Target, NAD(P)H-dependent oxidoreductase subunit E from Chloroflexota: MPLETEARAEIRSLISDLEPDDGKLLDALHRVQHRYGYLSNEALEVIAEHLKMFPSHVYGAASFYDEYRFDPPASTTIRWCSGPACRLENSNGIRDAMLAVFDLKELGDRTNDNQVEMINGQCNGACELAPLIWIEKQIEHKRDVVGKLSVTKAIELARAISNGEYIEEGHETAF

Starting design, a 73-residue helical minibinder: GARRTIRTFRRYIRMARRKGDRELERMIKESLRLHQMYWRRLKRAVSWHRKDRAQRHMYALAKDLDWTREMLQ

Computed backbone of the complex, before any changes:
Amino acid sequence: MPLETEARAEIRSLISDLEPDDGKLLDALHRVQHRYGYLSNEALEVIAEHLKMFPSHVYGAASFYDEYRFDPPASTTIRWCSGPACRLENSNGIRDAMLAVFDLKELGDRTNDNQVEMINGQCNGACELAPLIWIEKQIEHKRDVVGKLSVTKAIELARAISNGEYIEEGHETAF
Amino acid sequence: GARRTIRTFRRYIRMARRKGDRELERMIKESLRLHQMYWRRLKRAVSWHRKDRAQRHMYALAKDLDWTREMLQ
Repeated sequence: MPLETEARAEIRSLISDLEPDDGKLLDALHRVQHRYGYLSNEALEVIAEHLKMFPSHVYGAASFYDEYRFDPPASTTIRWCSGPACRLENSNGIRDAMLAVFDLKELGDRTNDNQVEMINGQCNGACELAPLIWIEKQIEHKRDVVGKLSVTKAIELARAISNGEYIEEGHETAF
Repeated sequence: GARRTIRTFRRYIRMARRKGDRELERMIKESLRLHQMYWRRLKRAVSWHRKDRAQRHMYALAKDLDWTREMLQ
């Protein structure tokens, strides 16, 4: 066993009451990500130790779910909806416009100052708002939805976010 | 890096076999197979995100060796 650091001890305390059983994996992942905004390598190892699982099984299972993150989040996360209804309403154009304003090459990228990242998201069933995006503060557990976008509105929105001028409504999330 | 990790996997497989621990031998063999699969994906990856994903899987699979070292003592 490696020496117990303060970081490892805190992670262990978040999950210590879970039975040491792989059936508790998602509960462990949720608690850790809720606390830190992402799953560090150290956190995955502590989870693996507690649940008596190979680290590769923990990471493999965690990586299957889009909601789990493995890097510290940017200050603002733009989640682009890839659902069919949004695609029919030119969500690809929305994506490309916002990537261009943020000077990003593709989804998964973040700005050099780590203030904005854009990621792919699954449809959440709000298709009457298509085309939409989610604007998230991952560590604060806040999410806004902005729907009925046009390319022009997407450009204006991305510029407002970049300039710190976007006014958030802020709906709490489970994450 | 990756070649040294593969040699370590093979050594641990032999150690598990020598101890007669069939379950541990099977588990290490599977970890090696997956590590080699992700190594091939890493070499063929065309984007940073695909390279990063393959590397993270390979890292986690290599950590299986740390876990199993105690089991082989």

The binder laid its third helix across target residues F54, P55, S56 and Y59, a largely nonpolar patch bordered by the target's N41, F70 and two acids, E45 and D71. All structures and changes in binding described here were predicted, and none was measured. Each mutant was made from, and compared with, the best design up to that point, called the working design.

## Mutant 1: A60F

Replacing binder A60 with phenylalanine made the design rank far better. The alanine, on helix 3, had touched target S56 and Y59. The ring kept both and reached target N41, L44 and P55, probably filling space that a methyl group left empty. The binder's neighbouring Y59 also settled against target E45. This became the working design.

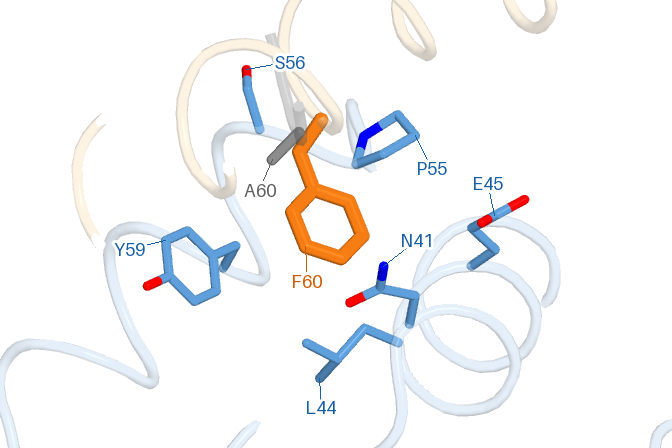
A60F among target N41, L44, P55, S56 and Y59, with the old side chain gray, the new one orange and target residues blue. In every panel, a dashed line is a polar contact in that particular model; the text counts only contacts that most of the models share.

## Mutant 2: D52R and W67V

With D52R and W67V the design ranked better, and both replacements were kept. Binder D52 had faced a like charge, target D71, with which arginine formed a salt bridge. Farther along helix 3, tryptophan had lain against target K52 and F54, whereas valine met F54 and P55. Binder loop residue S47 also gained contacts with target K105 and E106. Relief of repulsion plausibly helped, though neither replacement was tested alone.

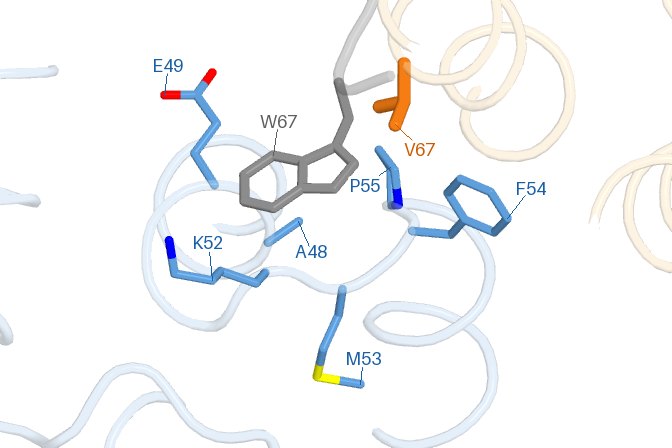
W67V beside target K52, F54 and P55.

## Mutant 3: R52K, Y59Q and D64M

The combination of R52K, Y59Q and D64M ranked far worse. It could not be placed reliably on the target, so its contacts were unknown. Previously, binder R52 had paired with target D71, binder Y59 had hydrogen-bonded to target E45, and binder D64 to target S56. Methionine cannot reproduce aspartate's hydrogen bonds, which made D64M one suspect.

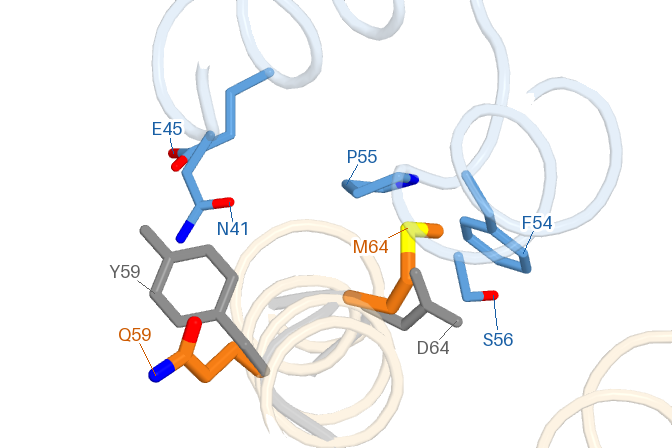
D64M and Y59Q, laid onto the earlier design's pose, near target N41, E45, F54 and S56.

## Mutant 4: R53K, H57F and Y59V

R53K, H57F and Y59V left the ranking about where it was. Binder position 53 only grazed target Y59 and S63 with either side chain. F57 kept histidine's contact with target Y59 and added target G60, while valine gave up the binder tyrosine's packing and its hydrogen bond to target E45. Either these contacts mattered little or their effects cancelled.

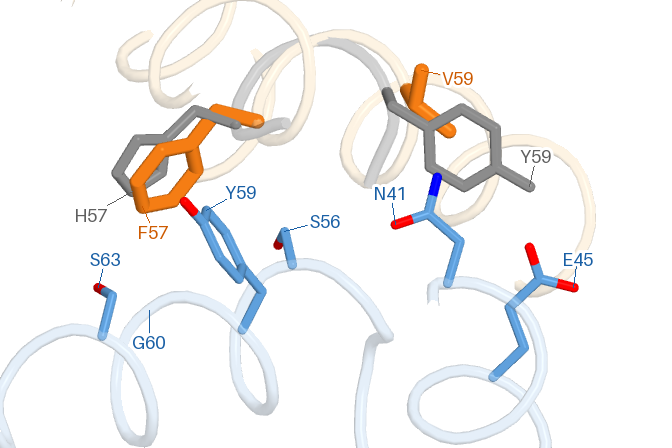
H57F and Y59V with target N41, E45, Y59 and G60.

## Mutant 5: W48D, L61Q and T68L

A mutant carrying W48D, L61Q and T68L ranked level with the working design. Binder W48 had rested on target D71, D109 and R110, but aspartate scarcely reached D109. Glutamine loosened the contact with target S56, and L68 lay on target F54 as threonine had. The contacts did not explain why the lost packing was tolerated.

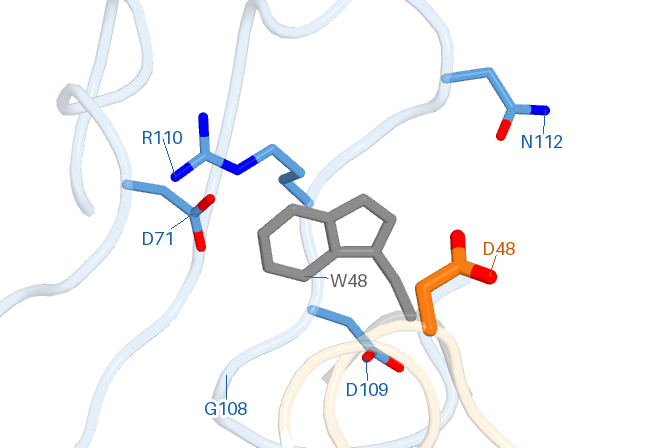
W48D near target D71, D109 and R110.

## Mutant 6: R52A and L61Y

Pairing R52A with L61Y made no clear difference. Alanine lost the salt bridge to target D71, and tyrosine took over leucine's contact with target S56. Unless the tyrosine compensated, the bridge was dispensable, suggesting that avoiding an acid at binder position 52 mattered more than supplying a base.

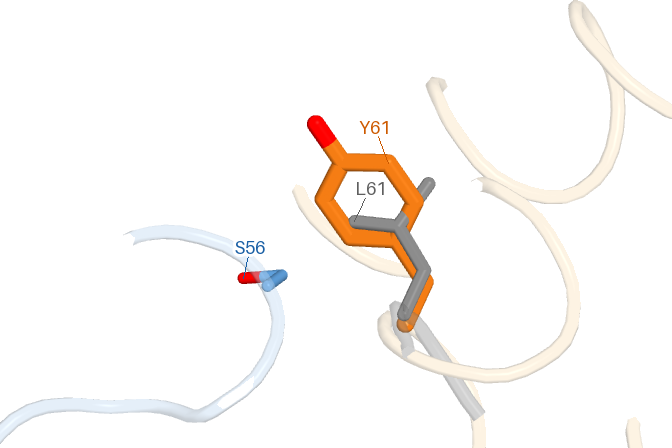
L61Y beside target S56.

## Mutant 7: H57L and K63Y

After H57L and K63Y, the design ranked far worse. Leucine still touched target Y59, and tyrosine kept lysine's contacts with target E45 and P55 while adding P2. Lost packing was therefore no explanation. Removing a positive charge beside target E45 may have been costly, but H57L could have contributed.

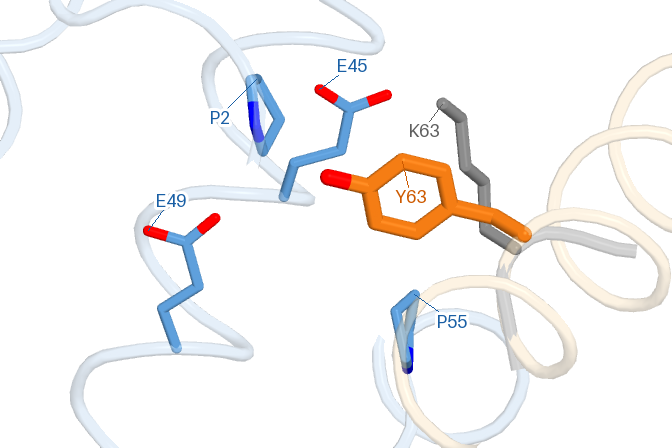
K63Y with target P2, E45 and P55.

## Mutant 8: W48Y, H49K and D64I

Together, W48Y, H49K and D64I ranked worse. Binder positions 48 and 49 kept their backbone hydrogen bonds to target D109, with tyrosine adding a bond to target D71 and lysine a contact with target E106. Isoleucine, however, lost aspartate's hold on target F54 and S56, and binder V67 left target P55. The missing S56 hydrogen bonds seemed the likeliest cause.

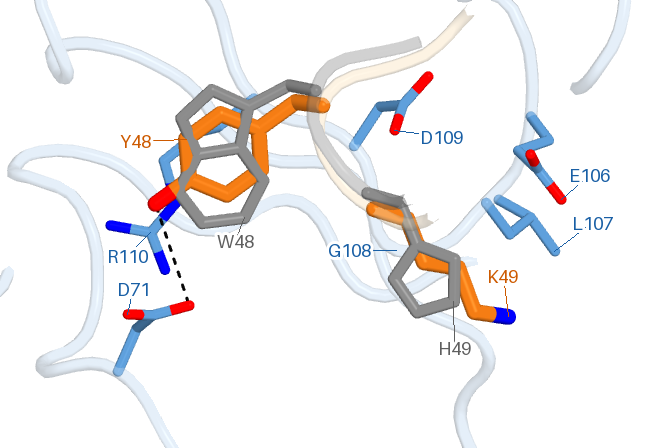
W48Y and H49K near target D71, E106, D109 and R110.

## Mutant 9: S47M, R56K and L61F

S47M, R56K and L61F gave a mutant that ranked far worse. Methionine stayed against target K105 and E106 but lacked serine's hydrogen bond to E106, and binder W48 and H49 lost some packing on that loop, although H49 gained a bond to E106. Lysine retained arginine's partners, and phenylalanine touched target S56 as leucine had. The disturbed loop contacts or the bulkier ring might have been responsible.

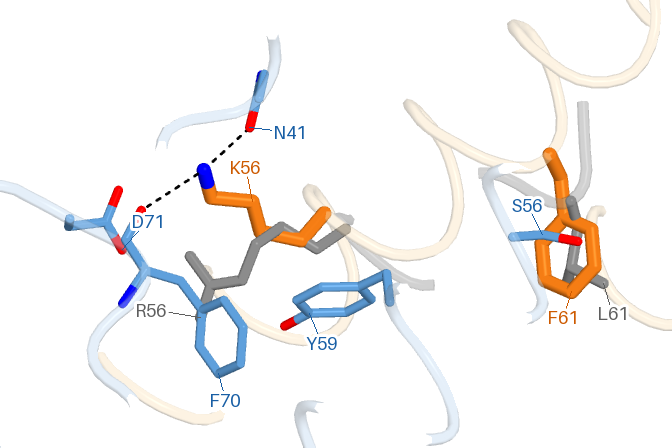
R56K and L61F with target N41, S56, Y59, F70 and D71.

## Mutant 10: R52D and K63Q

The design ranked worse with R52D and K63Q. Aspartate again put a like charge beside target D71 in place of a salt bridge, and glutamine kept target P55 but lost E45. Binder S47 also let go of target K105 and E106. Both replacements removed positive charge near a target acid, so either could have hurt.

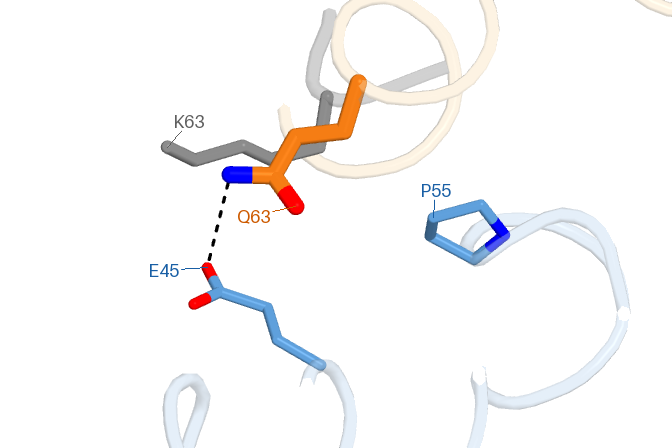
K63Q beside target E45 and P55.

## Mutant 11: S31G, V46E and R56K

The mutant with S31G, V46E and R56K ranked better and became the working design. Before and after, binder position 31 in helix 2 had no lasting target contact, and loop position 46 only brushed target K105. K56 preserved arginine's packing on target Y59 and F70 and its salt bridge to D71, adding hydrogen bonds to target N41 and the F70 backbone. These may have helped, but they had also formed in mutant 9, so R56K could not be given sole credit.

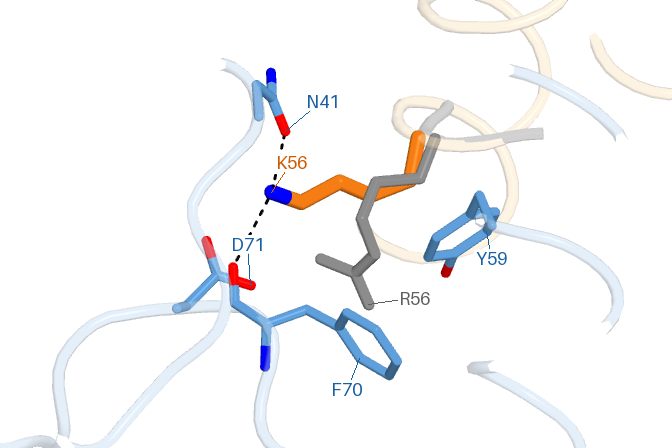
R56K among target N41, Y59, F70 and D71.

## Mutant 12: F60Y

F60Y alone ranked about the same, and phenylalanine stayed. Tyrosine touched the same target residues and added a hydrogen bond to target N41. The shared aromatic ring was apparently what counted.

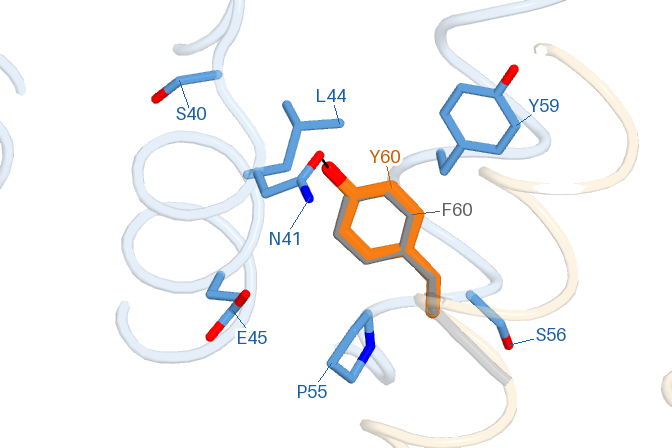
F60Y among target N41, L44, P55, S56 and Y59.

## Mutant 13: H49R and K56H

The ranking hardly moved with H49R and K56H. Arginine kept histidine's loop contacts and added a salt bridge to target E106. H56 still lay against target Y59 and F70, but exchanged lysine's salt bridge with D71 for a hydrogen bond and lost the bond to the F70 backbone. Binder S47, R50 and R52 also shed contacts, so gains and losses may have balanced.

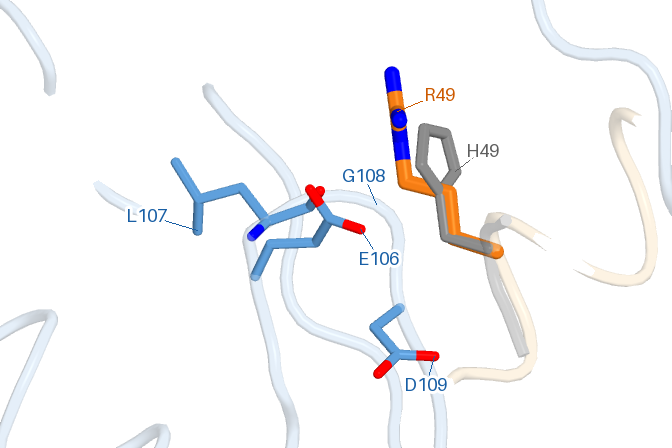
H49R beside target E106, G108 and D109.

## Mutant 14: L61H and D64M

Introducing L61H and D64M made the design rank worse. Histidine maintained leucine's contact with target S56, but methionine made no stable contact, forfeiting aspartate's hydrogen bonds to the S56 side chain and backbone. Binder T68 also came off target F54. Since position 61 had tolerated other polar residues, D64M was the more probable cause.

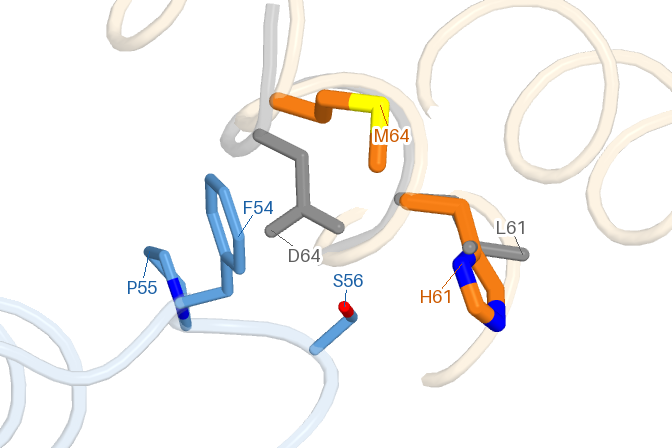
D64M and L61H near target F54, P55 and S56.

## Mutant 15: M27S

M27S had no appreciable effect on the ranking. Methionine had reached from helix 2 onto target F54, which serine only skimmed, and binder T68 lost that contact too. This packing seemed to add little to predicted binding.

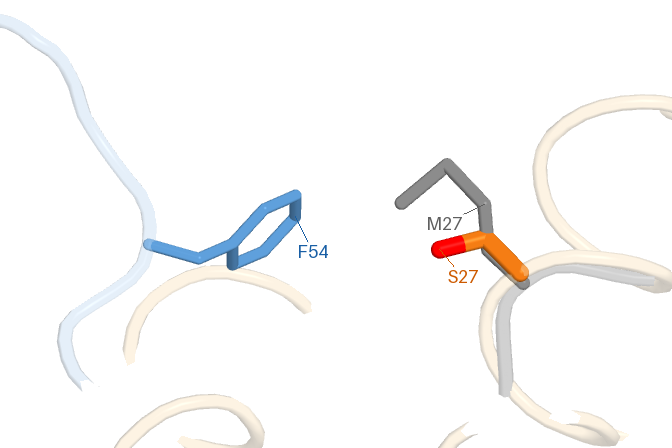
M27S beside target F54.

## Mutant 16: V67D

With V67D, the mutant ranked on a par with the working design. Aspartate lay against target F54 as valine had, while binder T68 lost its contact there. Tolerance of a charge suggested that position 67 was partly exposed to solvent.

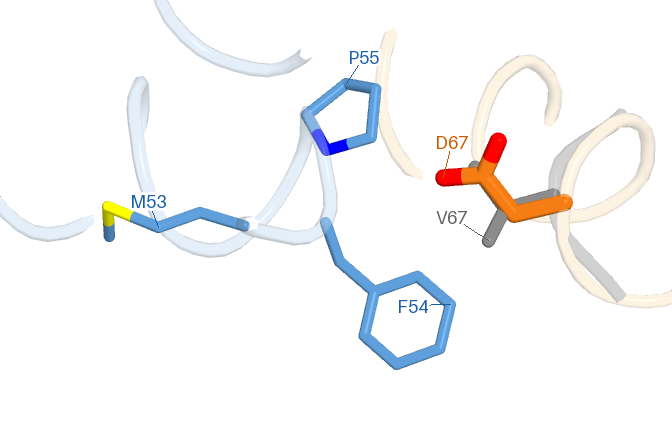
V67D near target M53, F54 and P55.

## Mutant 17: F60A, L61N and D64A

F60A, L61N and D64A together ranked far worse, and no dependable bound arrangement emerged. The replacements removed the ring that had spanned target N41, L44, P55, S56 and Y59, along with the leucine and carboxylate that had met target S56. Their separate shares were unknown, but the result agreed with earlier evidence on binder positions 60 and 64.

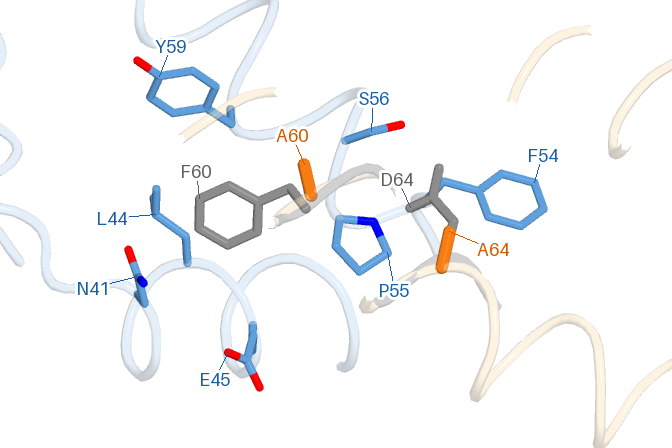
F60A and D64A, laid onto the earlier design's pose, with target N41, L44, F54, P55, S56 and Y59.

## The best design

Mutant 11 was the best overall, carrying S31G, V46E, D52R, R56K, A60F and W67V. It ranked far better than the start, and its interface was predicted with confidence.

Its sequence: GARRTIRTFRRYIRMARRKGDRELERMIKEGLRLHQMYWRRLKRAESWHRKRRAQKHMYFLAKDLDVTREMLQ

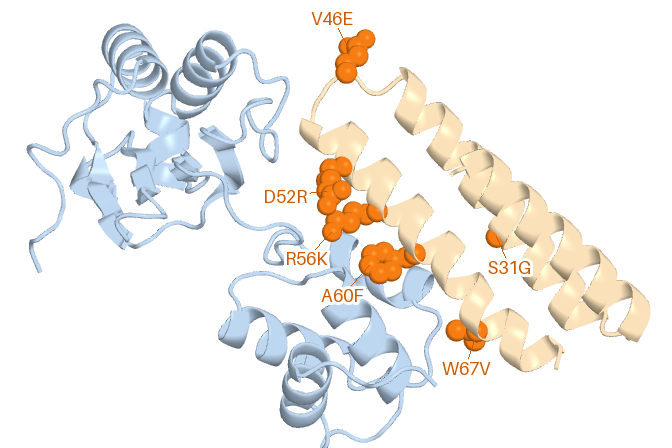
The whole final complex, with the target pale blue, the binder pale orange and side chains that differ from the start as orange spheres.

## What the target wanted

The predictions most clearly favored an aromatic ring at binder position 60, either phenylalanine or tyrosine, against target N41, L44, P55, S56 and Y59. They also favored aspartate at 64, hydrogen-bonded to target S56. Every mutant with a nonpolar residue there ranked worse or far worse, although each carried other replacements.

Around this core, combined replacements pointed to lysine at binder position 63 beside target E45, rather than tyrosine or glutamine, and to avoiding an acid at 52 beside target D71. At binder position 56, lysine and histidine both reached target N41 and D71 and appeared to serve comparably. Binder positions 27 and 67, beside target F54, accepted small polar side chains with little change in predicted binding.